Substitutions in a minibinder against a bacterial metallopeptidase family protein

The target is a bacterial metallopeptidase family protein, or possibly one domain of it.

Target sequence: MNRTGFEKLVDQAIRELPREFRKKLSNVVVMVEASPSDELLDELEVPPGDTLFGLYEGTPLTERGFESPLYPDRIRIFQDPIEEECENEDEIKEEIKTTIVHEVAHFFGLDDDYLETLGY

Starting binder sequence: MKELLQELIDHFAEYRGSNPLELDDEEDREEAREEAREELEELLELDDEGLKEAMEAQEGYLEIYKEAVAQNAETFPALAPVIDAWEALLAQ

The two are predicted to dock like this:
């Protein structure tokens, strides 16, 4: 599907996330990209032949000791890998939701029991 | 510069109170606005040189916001005013 249509599914997926999950987030922006670069896959040590559906990035620490709420966390969603695994828009939206939850859980160390209570 | 900083704080509070990833009801939205204001109030204590230095040190994060708005302004309807206020401060 085109980027605009995919971005609307991302919007819908975000709004469908459980409220309790979203309350744990702080100042997050979501971005859509076509696919992860080879440089990114190497940096994250993704095995050859594998890919990423998404990535949660925390804000970089400032070297001057300033910590500001202006520092957004970022969720990057990779359109092409997700569409290759899905057959329709409903599957794409559910995969986006699973991707966001999995990446956030990995970043914040949320355990499997907590995710299971939310249906993930 | 203090007037521009207050505009940035006000717009950022509205952005934080409207972020769909974090908030479902008005109580949570108002709490996010208040927290954003409290976290930025320390900047009001800086002189003009200190404020400009602090905002310049964080310019890389401004680019993240600009990219988010360019991709999908509907997800973050209050971000464009934050970007505008931040750029106005840097232009001083």
């Amino acid at each position: 599907m085109n980027r605009t249509g995919f971005e609307k599914l991302v919007d819908q997926a975000i709004r469908e996330l459980p409220r309790e999950f979203r309350k744990k987030l702080s100042n997050v922006v979501v971005m859509v990209e076509a696919s992860p670069s080879d440089e990114l896959l190497d940096e994250l040590e993704v095995p050859p032949g594998d890919t990423l559906f998404g990535l949660y990035e925390g804000t970089p620490l400032t070297e001057r000791g300033f910590e500001s709420p202006l520092y957004p966390d970022r969720i990057r969603i990779f359109q092409d890998p997700i569409e290759e695994e899905c057959e329709n828009e409903d599957e794409i939206k559910e995969e986006i939701k699973t991707t966001i939850v999995h990446e956030v859980a990995h970043f914040f160390g949320l355990d499997d029991d907590y995710l299971e209570t939310l249906g993930y | 510069m203090k007037e521009l900083l207050q505009e940035l704080i006000d717009h950022f509070a509205e952005y934080r109170g409207s972020n769909p990833l974090e908030l479902d009801d008005e109580e949570d939205r108002e709490e996010a606005r208040e927290e954003a204001r409290e976290e930025l109030e320390e900047l009001l204590e800086l002189d003009d040189e200190g404020l400009k230095e602090a905002m310049e040190a964080q310019e890389g994060y401004l680019e993240i916001y600009k990219e988010a708005v360019a991709q999908n302004a509907e997800t973050f309807p209050a971000l464009a005013p934050v970007i505008d206020a931040w750029e106005a401060l840097l232009a001083q």

All structures here are generated by a model, and the effects on binding are predicted from them rather than measured.

1. Q58→I replaces a polar amide in the binder's helix 3 with a branched hydrocarbon. The baseline, here the starting design, has no reliable placement on the target, so Q58 has no assignable contacts. The substitution is predicted to be damaging. The variant cannot be placed either, which leaves the result unexplained.

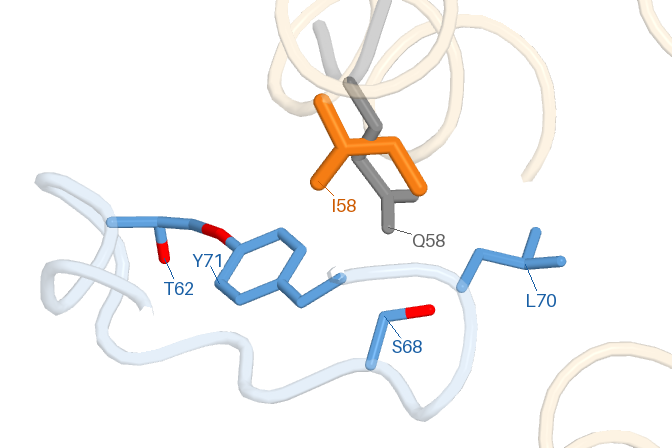
Binder Q58→I is shown near target S68, L70 and Y71, with the old side chain gray, the new one orange and target residues blue. Here and below, any dashes link polar atoms that lie close in one sampled model; some don't hold up in repeat predictions, and the text doesn't count them.

2. D24→N removes a charge from a binder loop, while Q58→Y puts an aromatic ring in helix 3. Neither original residue has a known partner. This variant is less likely to bind than the baseline, by the model. Its docking is uncertain, and the two effects cannot be separated.

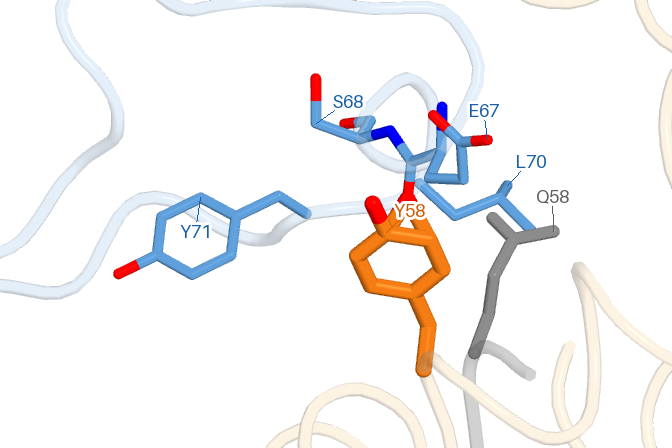
Binder Q58→Y appears with target E67, S68, L70 and Y71.

3. F12→L in the binder's helix 1 is paired with L46→P in a loop, again with no dependable starting contacts. The prediction is that the pair is damaging. No clear interface emerges. Losing a ring or constraining the backbone with proline could disturb the binder's own fold, though that is conjecture.

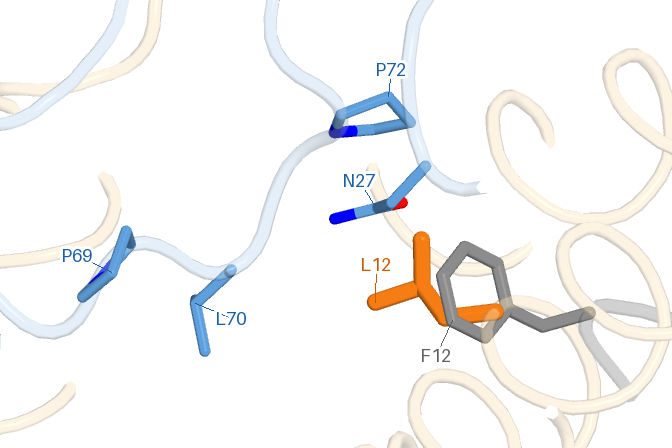
Binder F12→L is shown with target N27, P69, L70 and P72.

4. R16→Q neutralizes a residue in the binder's helix 1, and A57→W adds considerable bulk to helix 3. What the old side chains touch is unresolved. By the model, binding becomes less likely. The variant has no trustworthy pose from which to draw a reason.

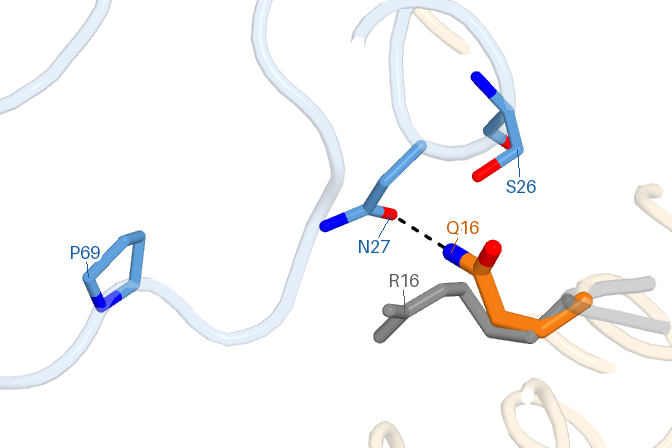
Binder R16→Q is drawn beside target S26, N27 and P69.

5. The loop substitution D24→N now comes with E67→K in helix 3, replacing two binder acids whose partners are undetermined. Together they are predicted to be damaging. The binder becomes less negative, but with its placement still unsettled, no particular charge interaction can be blamed.

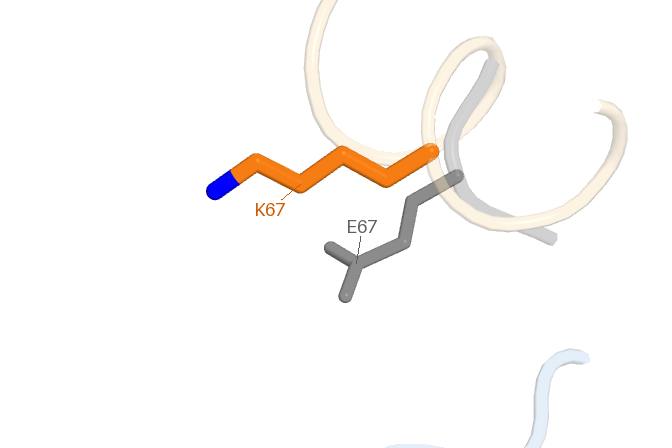
Binder E67→K is shown with the old binder laid onto the new pose and no target residue near enough to draw.

6. P20→K exchanges a rigid binder loop residue, with no established contacts, for a flexible, positively charged one. The model makes this variant less likely to bind. It gives no reliable contacts for the lysine; one possibility is that proline holds the loop in a useful shape.

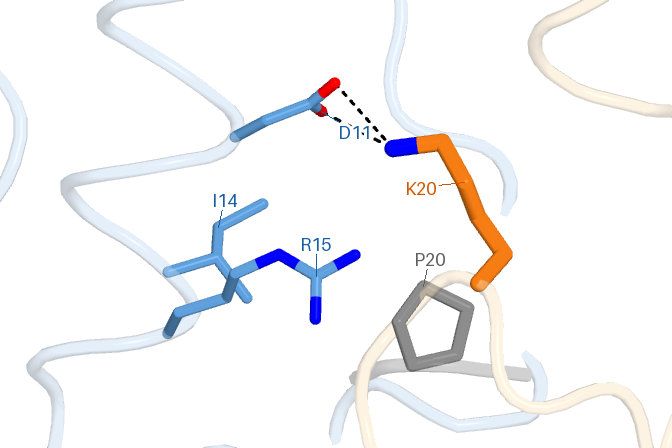
Binder P20→K appears near target D11, I14 and R15.

7. N19→H in a binder loop and Q71→M in helix 3 replace two amides that cannot be assigned partners in the baseline. The combination is predicted to be damaging. Docking remains ambiguous, so contacts offer no explanation.

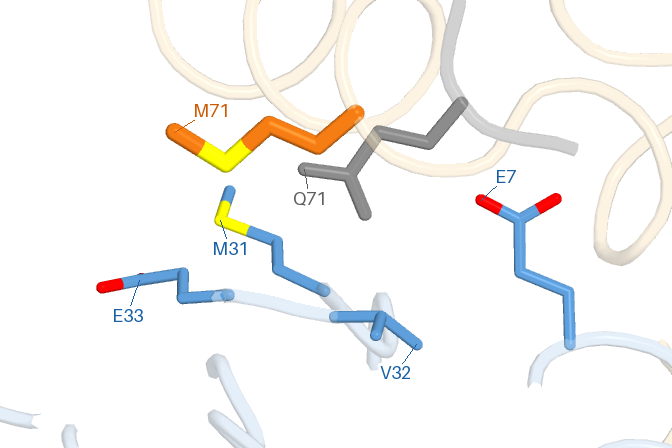
Binder Q71→M is shown with target E7, M31, V32 and E33.

8. D28→E lengthens an acid in the binder's helix 2, and E53→Q neutralizes one in helix 3. Neither has defined contacts beforehand. These substitutions are predicted to be tolerated, with no real change, and the starting design stays the baseline. Both are chemically mild, and the pose is still unresolved.

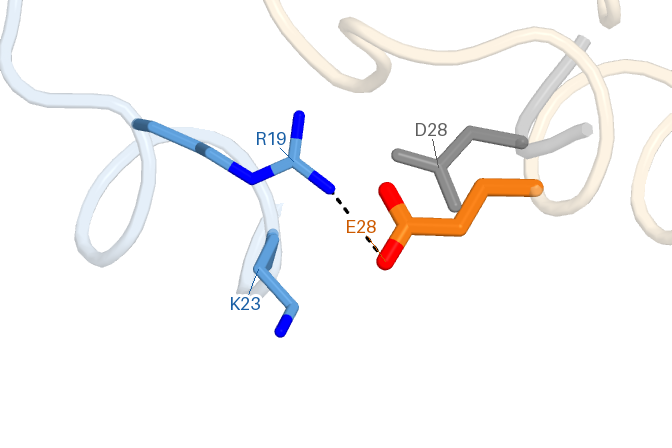
Binder D28→E is drawn with target R19 and K23.

9. Y61→A cuts a large aromatic side chain in the binder's helix 3 down to a methyl group. The tyrosine has no dependable contacts to report. This variant is far more likely to bind, by the model, and becomes the baseline. The binder now takes a well-defined position, with A61 resting against Y71 in a target loop. The likely reason is steric: tyrosine may be too large for helix 3 to approach this loop, whereas alanine lets it settle and allows the surrounding contacts to form.

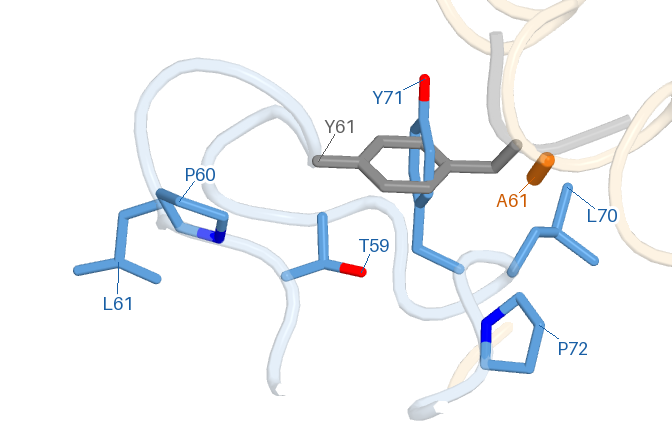
Binder Y61→A is shown among target P60, L70, Y71 and P72.

10. F76→Y adds a hydroxyl to a binder loop residue that lies against target V29. The change is predicted to be damaging, and the baseline stands. Y76 keeps the V29 contact and hydrogen-bonds to the backbone of target V30, while binder Q71 meets target E7. Elsewhere, binder Y15 and R16 lose hydrogen bonds to target N27 and S26, and binder L21 leaves target L25. Those losses may outweigh the local gain.

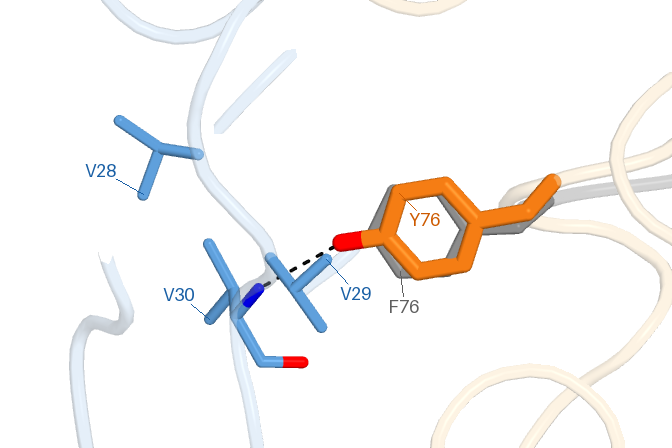
Binder F76→Y appears beside target V28, V29 and V30.

11. T75→R and F76→Y alter neighboring binder loop residues. In the baseline, T75 hydrogen-bonds to target D11 and F76 rests on target V29. The pair is predicted to be advantageous, and both substitutions are carried forward. R75 forms salt bridges with target E7 and D11, lies against target V10, and hydrogen-bonds to the target backbone at E7 and V30. Y76 makes the same contacts as in variant 10. Binder N19 gains bonds to the target backbone at L25 and S26, although binder Y15 and L21 lose contacts. Since F76→Y alone is unfavorable, the gain points to arginine, whose reach and charge seem suited to two acids a helical turn apart. Whether it needs the tyrosine is untested.

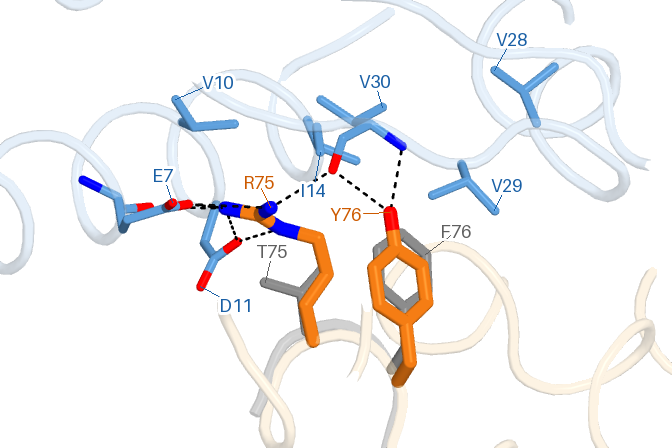
Binder T75→R and F76→Y are shown with target E7, V10, D11, V29 and V30.

12. L23→D replaces a binder loop leucine that lies along target R22 and K23, and E42→Y changes a helix 2 residue with no persistent target contact. By the model, binding is about as likely as before, so the baseline is kept. D23 only grazes target R15 and R22, while Y42 meets target P69 and binder Y65 gains a hydrogen bond to target N27. Binder N19 and P20 lose contacts with target S26, V28 and R22. Gains in one region may offset a looser loop in the other.

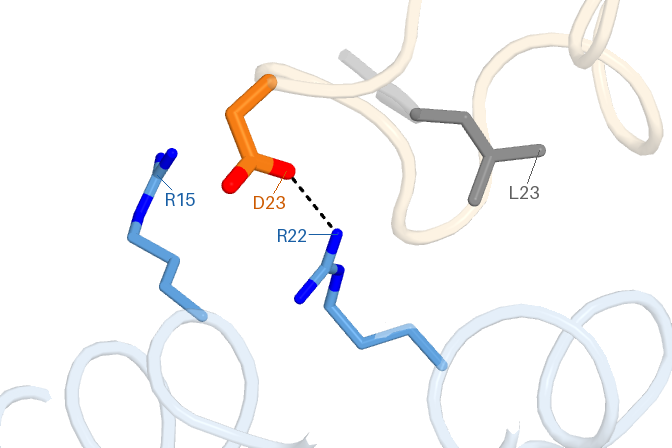
Binder L23→D is drawn near target R15 and R22, with the old binder laid onto the new pose.

13. R16→D and D24→R reverse two binder charges. R16, in helix 1, hydrogen-bonds to target S26 and leans on target N27; D24, in the following loop, forms a salt bridge with target R22. The variant is predicted to be severely damaging and is not kept. The binder can no longer be placed reliably. An arginine facing target R22 would plausibly turn attraction into repulsion, but the acid at position 16 may contribute too.

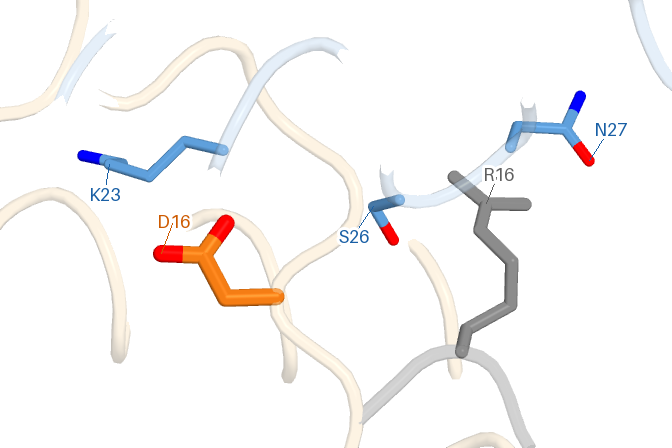
Binder R16→D appears with target K23, S26 and N27, the variant being laid onto the baseline's pose.

14. L8→V and R16→V put two valines in the binder's helix 1. L8 only brushes target L70, whereas R16 engages target S26 and N27. The pair is predicted to be tolerated, with no gain, and the baseline is unchanged. Neither valine holds a steady target contact, and binder N19 loses its hold on target L25 and S26. However, binder F12 and Y15 pick up target N27, and binder L21 regains target L25. This apparent compensation suggests that losing the R16 contacts is not enough to explain variant 13.

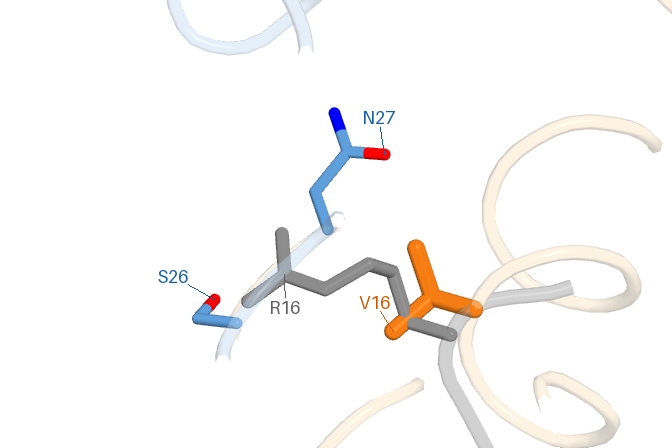
Binder R16→V is shown beside target S26 and N27.

15. Y65→R and R75→K change two well-connected binder residues. Y65, in helix 3, sits against target V29 and P72 and hydrogen-bonds to the backbone of target L70. R75 pairs with target E7 and D11 and also bonds to the target backbone. The model finds this variant far less likely to bind, and the baseline stands. No dependable pose remains. Arginine may fit poorly where a ring meets nonpolar residues, and lysine keeps the charge of R75 without its broad array of hydrogen-bond donors. Either or both could be responsible.

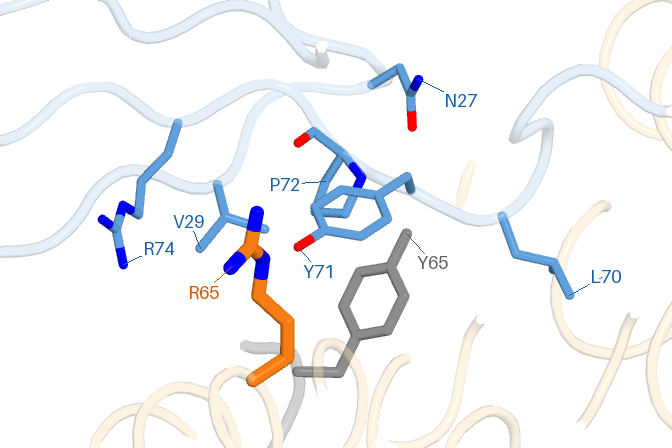
Binder Y65→R is drawn with target N27, V29, L70 and P72, the variant being laid onto the baseline's pose.

16. D28→Y replaces an acid in the binder's helix 2 that forms salt bridges with target R19 and K23. A57→E adds an acid in helix 3, where alanine has no lasting target contact. The combination is predicted to be advantageous and becomes the baseline. E57 forms a salt bridge with target R64, while Y28 only skims target R19 and K23. Binder Y15 and L21 recover target N27 and L25, as binder N19 lets go of target L25 and S26. The new charge pair is a plausible source of the gain, but neither substitution is tested alone.

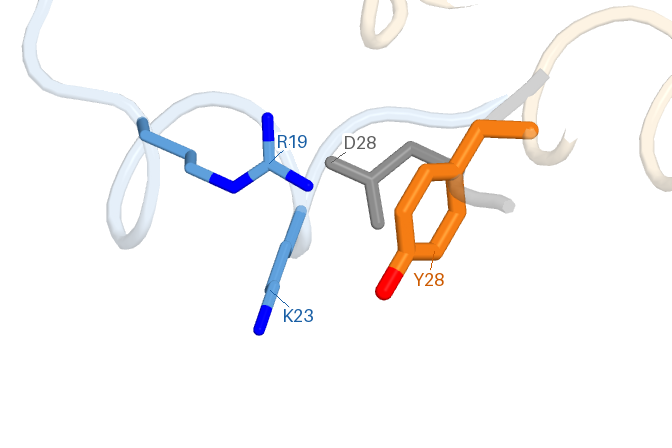
Binder D28→Y appears next to target R19 and K23.

17. L23→S and N72→F change two binder loops. L23 lies against target R19, R22 and K23, and N72 hydrogen-bonds to target E7. Binding is much less likely, by the model, and neither substitution is kept. S23 has no stable target contact, while F72 presses against target E7 and V32. Hydrogen bonds disappear between the binder's E22 backbone and target R22, and between binder R75 and the target's E7 backbone. Because variant 12 tolerates losing L23, suspicion falls more on a bulky ring disrupting the polar network around target E7, though this pair cannot establish that.

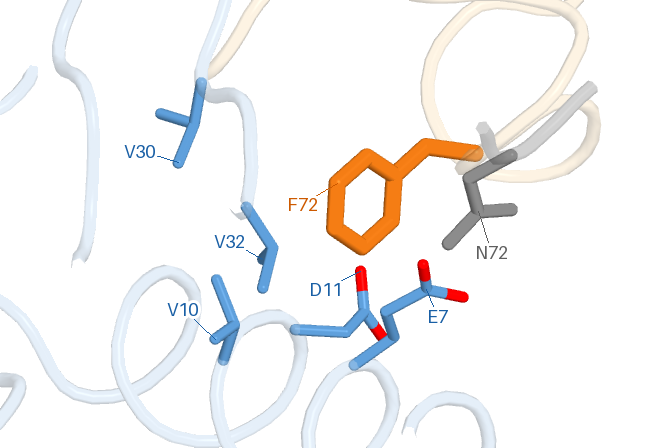
Binder N72→F is shown among target E7, V10, D11, V30 and V32.

18. A68→I enlarges a residue in the binder's helix 3 that just reaches target M31. The substitution is predicted to be damaging, so alanine stays. I68 contacts target V29 and M31, and binder Y15 also meets V29, but binder Y65 loses its contact with that valine. The branched side chain may crowd a surface that the tyrosine already covers well.

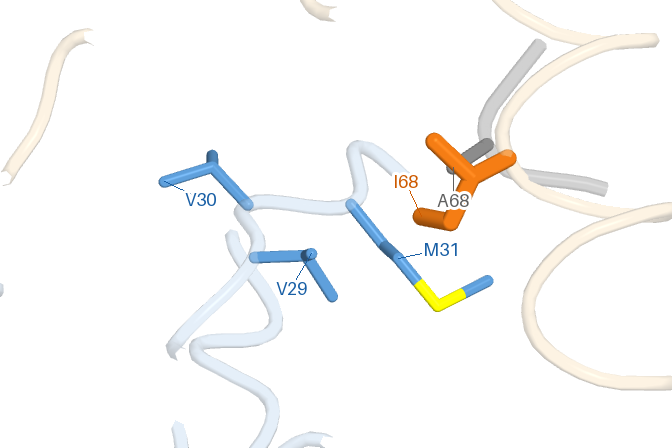
Binder A68→I is drawn beside target V29, V30 and M31.

The best design overall is variant 16, which carries D28→Y, A57→E, Y61→A, T75→R and F76→Y. By the model, it is far more likely to bind than the starting design, and its interface is predicted with confidence.

Final binder sequence: MKELLQELIDHFAEYRGSNPLELDDEEYREEAREEAREELEELLELDDEGLKEAMEEQEGALEIYKEAVAQNAERYPALAPVIDAWEALLAQ

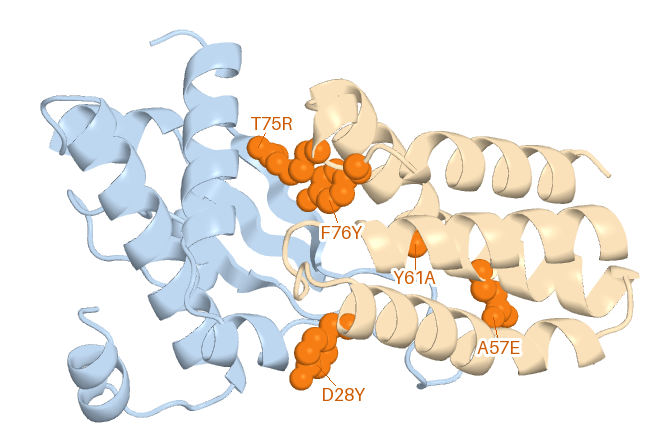
The whole final complex is shown with the target pale blue, the binder pale orange and side chains that differ from the start as orange spheres.

The predictions favor a binder whose helix 3 fits closely against the target loop from S68 to P72. The clearest preference is for a small side chain at binder position 61, where alanine faces target Y71. Around it, binder F12, L40, M55 and W86 give target L70 a nonpolar surface, binder I64 meets target Y71 and P72, and binder Q58 hydrogen-bonds to target S68. Binder Y65 spans this loop and target V29, combining ring packing with hydrogen bonds.

At the target's acidic E7 and D11, the favored arrangement is arginine at binder position 75, with the small polar N72 nearby and an aromatic residue at 76 against target V29. An acid at binder position 57 complements target R64, although its benefit is seen only together with D28→Y. The binder loop from N19 to D25 supplies the other main contact region, with L21 against target I14, L25, V28 and V30, and backbone hydrogen bonds to target R22.

The predictions argue against tyrosine at binder position 61, isoleucine at 68, and F76→Y without R75. They strongly disfavor the pairs R16→D with D24→R, Y65→R with R75→K, and L23→S with N72→F, without settling which member is at fault. A new local contact is therefore best weighed against whatever it displaces elsewhere in the modelled interface.